# Designing an antibody Fv against YoaA

The target is the putative N-acetyltransferase YoaA: MVTKDNPIKVFAIEIEGEAAGSIGIFPQTDIHEKSAEIGYWLSEKYWRNGIMSSAVRDIVKYGFDTFDIVRIYAKPFSSNERSQRVLEKAGFALEARLKKALYKNGEFMDELIYVRFKE

The starting Fv, numbered sequentially along each chain, is: VH: QVQLVQSGAEVKKPGSSVKVSCKASGYTSNTDLISWVRQAPGQGLEYLGIIFIGSGDPNYNEKFKGRVTITADKSTSTAYMELSSLRSEDTAVYYCARSRMRLLPSPPYSEVWGQGTMVTVSS VL: DVVMTQSPLSLPVTLGQPASISCRSSQSLVNVLGKSVLYWFQQRPGQSPRRLIYEASKRDSGVPDRFSGSGSGTDFTLKISRVEAEDVGVYYCMQKNGFPKTFGQGTKLEIK

Folding the sequences together gives this model.
Amino acid sequence: MVTKDNPIKVFAIEIEGEAAGSIGIFPQTDIHEKSAEIGYWLSEKYWRNGIMSSAVRDIVKYGFDTFDIVRIYAKPFSSNERSQRVLEKAGFALEARLKKALYKNGEFMDELIYVRFKE
Amino acid sequence: QVQLVQSGAEVKKPGSSVKVSCKASGYTSNTDLISWVRQAPGQGLEYLGIIFIGSGDPNYNEKFKGRVTITADKSTSTAYMELSSLRSEDTAVYYCARSRMRLLPSPPYSEVWGQGTMVTVSS
Amino acid sequence: DVVMTQSPLSLPVTLGQPASISCRSSQSLVNVLGKSVLYWFQQRPGQSPRRLIYEASKRDSGVPDRFSGSGSGTDFTLKISRVEAEDVGVYYCMQKNGFPKTFGQGTKLEIK
């Protein structure tokens, strides 16, 4: 594990000793180098406890403090309303809706872009 | 500097109920959990249950299920533990303790304990 | 419930000498991340418990380096390299790998 020259990007979520989920932040490259994407998951038994919103807020602060970025975004599917609530509670704003951008299991879905900027 | 301040000592009759409060001062988070632990005189530590402050979702030690109710008031950052159908065996110091969600590999947040609440059950 | 068994239950020690406390669990305390979810607590007379060790071997903030934890799986040890007068109290191991979390019986450390 290399931490000084390569800051940690993926974190495990631990609740009372249990590995409950994960959250990661991924700085982009080239012309997107001032942006980072986040992604996450949480065990169903911990949904609706405010846990993921708090973790997202923590990763946003960590991201702006650690990486030379000004923009953090997430791309939930339009069908994933839980993730949308998490992002809204964590202070993200819907920036774009990419209609029919996703195709999965025989169905088209919209891709949403939620964003938060360095203050 | 987070502190947990518990309500004062109580003397109760068998068959009655007691409700102990645990108020957090200082910074709190939706990922805070309050555990309740008791210690009978001269005895070890026994876990009663836990609650998420933010959601108010409790989990109970099966030994106490049906007699213990743990609740939280997020607006006042206060957790409560109520134990019903009291017996002389329930005489103990009752502690609350705060823990918090951790993002590994970061070190855990400090675990903070209340000062304890003596509950005496006597006829 | 996961049963936590400590030995010894009473530990008289001469000042400046080492002390060792054993804790055994009825089930493995290794979680899916390979960490032993085992804690050590100190309770000084008249005080609330204080966490000393997390993840079996890691000292909590502000804990003197004379305290050390070791072991994994089911067998764990707390050691104090040189006992000081302030170390008097009861020591508990505790697990969070199974629900409900459970404590050992406690080990009362006394100065001879």

All structures and binding outcomes here are computed predictions, not measurements.

## The target strand and its acidic loop

Design 1. What follows from changing I to R at VH position 53 and N to R at VL position 97?

Prediction: The modelled interface improves on the starting Fv, and this design becomes the reference, the basis for further changes and comparisons. VL R97 forms a salt bridge with target E18, whereas the asparagine has no lasting contact. Neither residue at VH 53 engages the target, so the bridge is the likelier cause, although it is not tested alone.

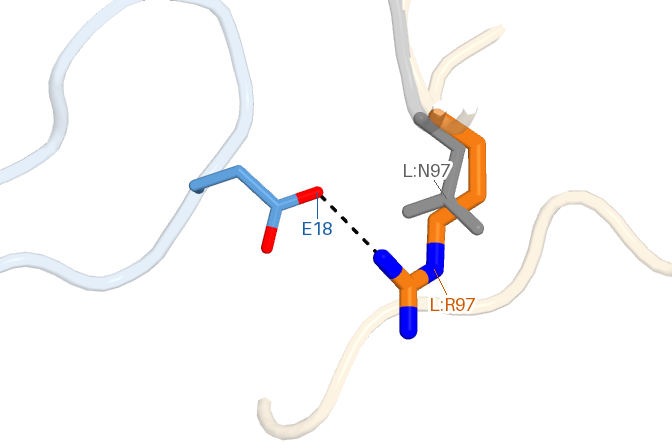
N to R at VL position 97 beside target E18, with the old side chain gray, the new one orange and target residues blue. In every panel, a dashed line is a polar contact in that particular model; the text counts only contacts that most of the models share.

Design 2. How does the reference respond to R to W at VH position 102, S to V at VH 106 and K to N at VL 96?

Prediction: The modelled interface deteriorates sharply, and the Fv cannot be placed reliably. In the reference, VH R102 has a backbone hydrogen bond and a salt bridge with target E14, VL K96 pairs with target E16, and VH S106 has no lasting contact. Removing positive charges from this acidic stretch is a plausible cause.

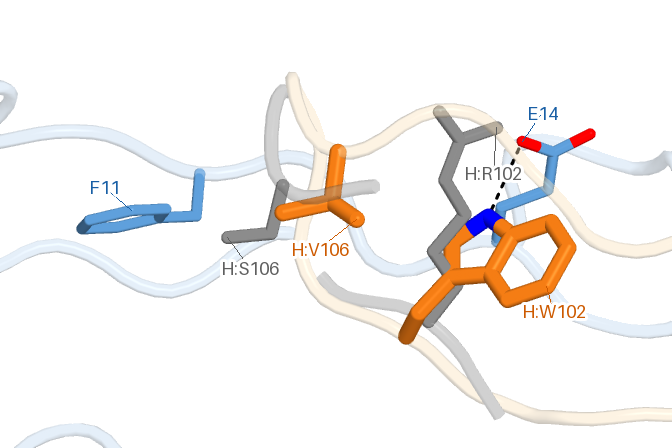
R to W at VH position 102 and S to V at VH 106, with target F11 and E14.

Design 3. What about I to T at VH position 50, M to L at VH 101 and N to L at VL 31?

Prediction: A large deterioration follows, leaving no dependable model of the complex. The old contacts offer clues: VH I50 rests against target E16, VH M101 against target I13, I15 and A55, and VL N31 hydrogen-bonds to the target G17 backbone. Leucine's side chain cannot make that bond, but any of the changes could be responsible.

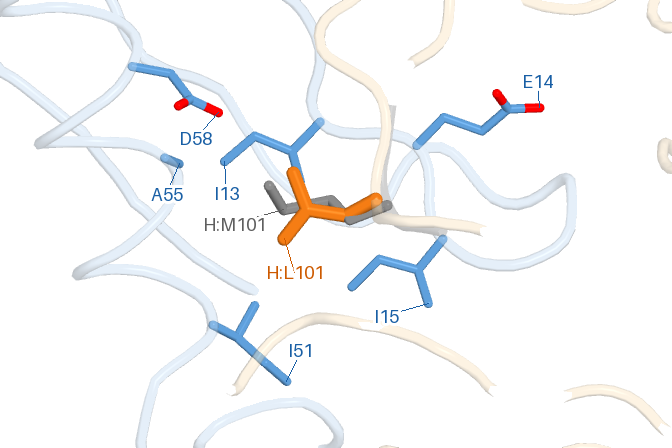
M to L at VH position 101 among target I13, I15, I51 and A55.

## Around target N49, F11 and E16

Design 4. What is the effect of D to Y at VH position 32 with G to D at VH 54?

Prediction: The modelled interface improves, and both changes join the reference. VH D54 lies against target N49, which glycine only grazes, while VH 32 has no lasting contact before or after. VH N30 gains contacts with target S54 and R57, and VH T31 bonds to the target N49 backbone, although VH M101 loses target I15. Together the changes may seat these loops better.

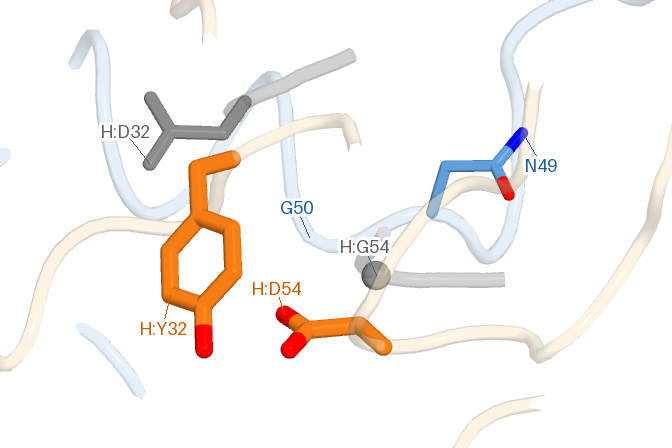
G to D at VH position 54 and D to Y at VH 32, near target N49 and G50.

Design 5. What happens with F to Y at VH position 52, L to I at VH 103 and L to N at VL 33?

Prediction: The modelled interface deteriorates greatly. VH Y52 keeps target Y46, N49 and I51 but loses I15. VH I103 retains target F11 but exchanges I13 for A55 and D58, and polar VL N33 gives up target A19. Each change sacrifices a nonpolar contact on the target's strands, which may explain the result.

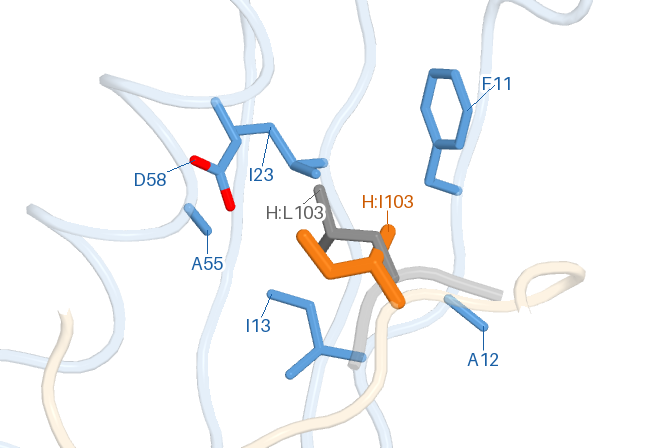
L to I at VH position 103, with target F11, I13, A55 and D58.

Design 6. How do S to M at VH position 99, N to H at VL 31 and K to V at VL 101 fare?

Prediction: Together they make the modelled interface deteriorate. VL H31 preserves the hydrogen bond to the target G17 backbone. Target E16, however, loses its hydrogen bond from VH S99 and its salt bridge from VL K101, and the replacements hardly reach it. Giving a carboxylate nonpolar neighbours in place of polar partners is the probable cost.

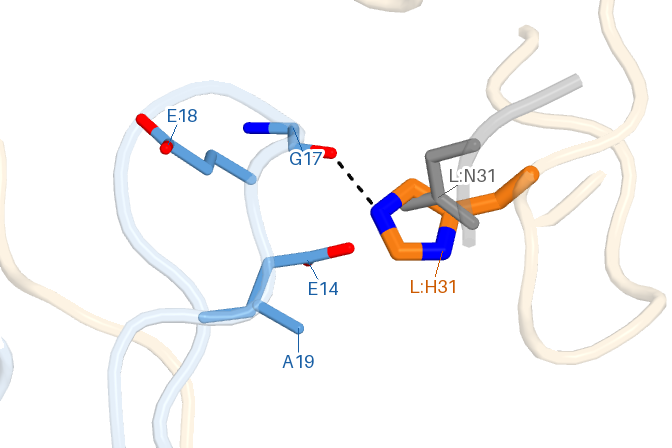
N to H at VL position 31 beside target E14, G17, E18 and A19.

## The CDR1 loops and their neighbours

Design 7. What comes of N to D at VH position 30 with S to P at VH 110?

Prediction: The modelled interface is essentially unchanged, so the reference stands. VH D30 forms a salt bridge with target R57, replacing the asparagine's contact with S54 and hydrogen bonds to R57 and D58. VH T31 also loses its backbone bond to target S54, and neither residue at VH 110 engages the target. Gains and losses may cancel.

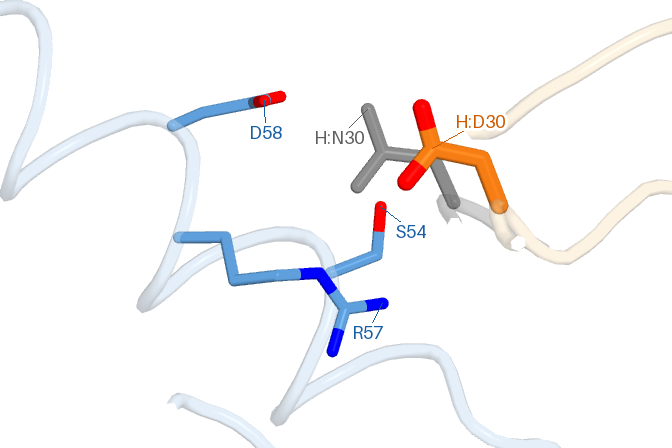
N to D at VH position 30, with target S54, R57 and D58.

Design 8. What results from T to N at VH position 31, D to G at VH 54 and V to P at VL 37?

Prediction: The modelled interface deteriorates. VH N31 bonds to target S54 but lacks threonine's contacts with N49, G50 and I51. VH G54 and VL P37 only skim target N49 and G17 respectively, where their predecessors fit closely, and VH N30 loses contacts with target S54 and R57. The damage may be spread over several loops.

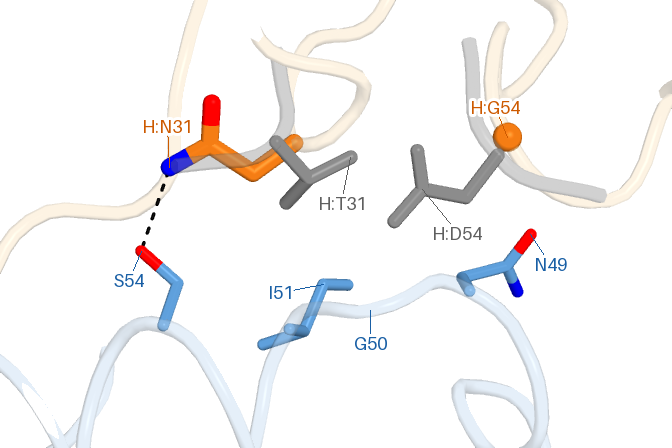
T to N at VH position 31 and D to G at VH 54, with target N49, G50, I51 and S54.

Design 9. Where do L to F at VH position 33, F to Y at VH 52 and V to P at VL 37 lead?

Prediction: They lead to a deterioration of the modelled interface. The larger VH F33 meets target I15 more fully than leucine does. VH Y52 bonds to the target N49 backbone but leaves I15 and Y46, VL P37 loses target G17, and VH N30 and T31 shed hydrogen bonds. These losses apparently outweigh the gains.

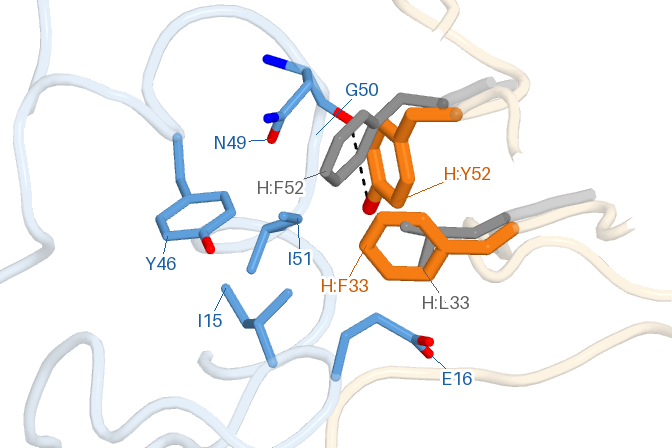
F to Y at VH position 52 and L to F at VH 33, among target I15, Y46, N49 and I51.

Design 10. What do V to L at VL position 30 and V to S at VL 32 do?

Prediction: The modelled interface holds about level, and neither change is kept. VL 30 has no lasting target contact in either form, and VL 32 merely brushes target A19 as valine or serine. Such marginal positions presumably have little to lose.

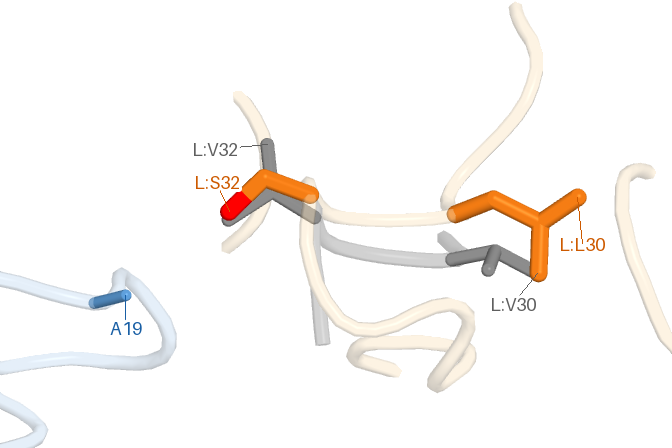
V to S at VL position 32 and V to L at VL 30, near target A19.

## Across the target's helices and strand

Design 11. How does S to F at VH position 55 combine with L to I at VH 103?

Prediction: The modelled interface deteriorates severely. VH F55 lies against target N49 and G50 but lacks serine's hydrogen bond to N49. VH I103 again trades target I13 for A55 and D58, while VH N30 and T31 lose hydrogen bonds. Either change could contribute.

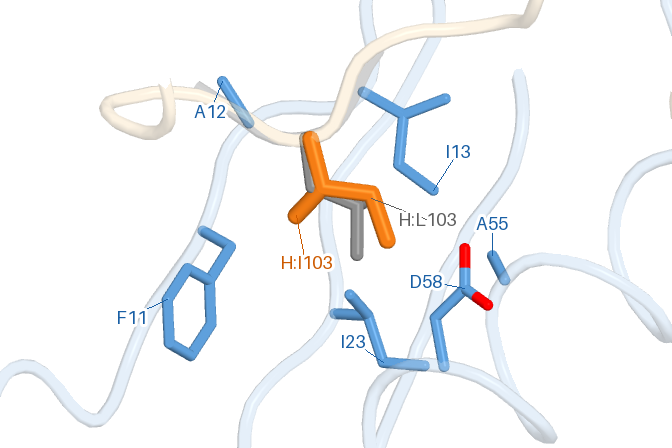
L to I at VH position 103 beside target F11, I13, A55 and D58.

Design 12. What follows from F to N at VH position 52 and K to Y at VL 96?

Prediction: There is a steep deterioration in the modelled interface, and the Fv shifts on the target. VH N52 offers a hydrogen bond to the target N49 backbone in place of the ring's broad contact with I15, Y46, N49 and I51. VL Y96 meets target K45 and Y46, and the salt bridge to E16 disappears. Probably both a nonpolar anchor and a charged one are lost.

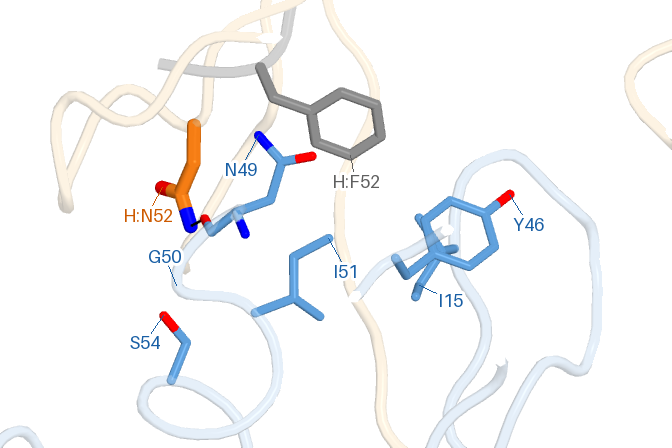
F to N at VH position 52 among target I15, Y46, N49 and I51.

Design 13. What is the effect of I to V at VH position 50 with R to D at VH 100?

Prediction: The modelled interface deteriorates greatly. The shorter VH V50 no longer reaches target E16, VH D100 loses arginine's glancing contact with target D58, and VH N30 and T31 lose bonds to the helix. These modest losses do not fully explain so large a fall. Repulsion between the new aspartate and target D58 may contribute.

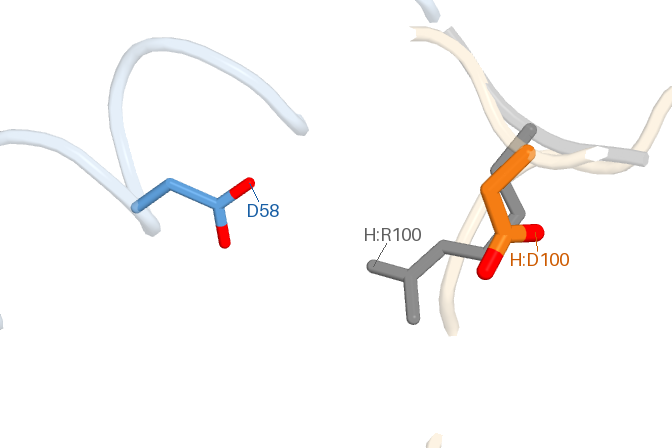
R to D at VH position 100 near target D58.

Design 14. What happens with T to N at VH position 31 and L to I at VH 103?

Prediction: The modelled interface deteriorates by a wide margin. VH N31 keeps the bond to the target N49 backbone but loses G50, I51 and S54. VH I103 once more leaves target I13 for A55 and D58. Every design containing this isoleucine fares far worse, suggesting that branching near the backbone fits poorly here, although the change is never isolated.

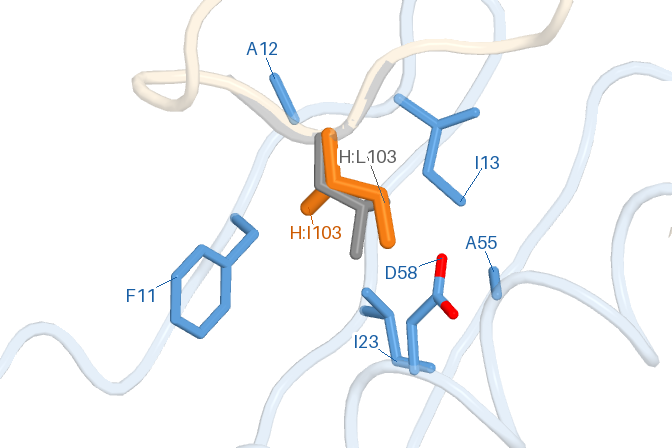
L to I at VH position 103 among target F11, I13, A55 and D58.

Design 15. How do N to D at VH position 30, S to P at VH 110 and V to S at VL 32 fare together?

Prediction: The modelled interface improves, making this the reference. VH D30 loses asparagine's bond to target D58 but has a salt bridge to R57 and a hydrogen bond to S54. VH Y32, S55 and R100 gain contacts with target I51, N49 and S54 respectively, while VH T31 loses its hold on N49, G50 and I51. VH 110 still has no lasting contact, and VL 32 still only brushes target A19. All three changes appear in earlier neutral designs, and their own contacts do not readily explain why this combination differs.

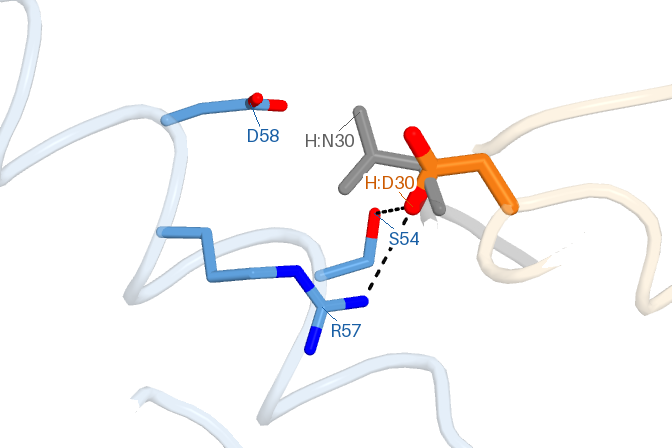
N to D at VH position 30 beside target S54, R57 and D58.

## The whole interface

Design 15 is the best overall, with a confidently modelled interface that improves greatly on the start: VH: QVQLVQSGAEVKKPGSSVKVSCKASGYTSDTYLISWVRQAPGQGLEYLGIIFRDSGDPNYNEKFKGRVTITADKSTSTAYMELSSLRSEDTAVYYCARSRMRLLPSPPYPEVWGQGTMVTVSS VL: DVVMTQSPLSLPVTLGQPASISCRSSQSLVNSLGKSVLYWFQQRPGQSPRRLIYEASKRDSGVPDRFSGSGSGTDFTLKISRVEAEDVGVYYCMQKRGFPKTFGQGTKLEIK

It carries forward VH D30, Y32, R53, D54 and P110, together with VL S32 and R97.

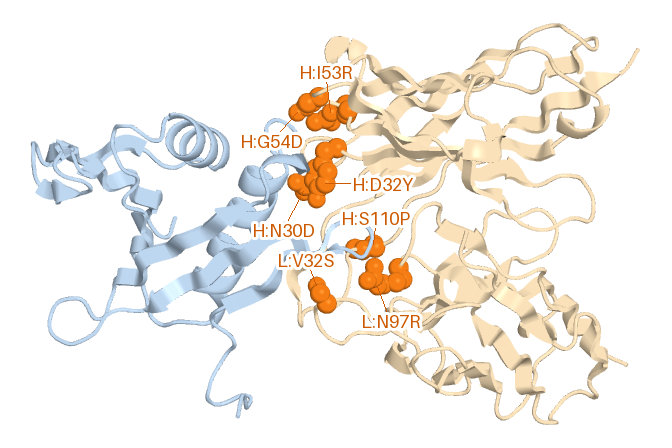
The final complex, with the target pale blue, the binder pale orange and side chains that differ from the start as orange spheres.

The predictions favor a nonpolar core: phenylalanine at VH 52 against target Y46 and I51, methionine at VH 101 between strand and helix, and leucine at VH 103 against target F11 and I13. Alongside it, VH R102 and L104 pair their backbones with target E14 and A12. Target E16 is best served by lysines at VL 96 and 101, a serine hydroxyl at VH 99 and isoleucine at VH 50. At the rim, the favored design places acidic VH D30 by target R57, basic VH R100 by target D58, and small polar VH D54 and S55 by target N49.

Because the changes come in groups, individual preferences remain inferences. With that caution, the predictions argue against removing positive charges near target E14 and E16, replacing VH F52 or shortening VH I50, and against asparagine at VH 31, aspartate at VH 100, isoleucine at VH 103 or proline at VL 37.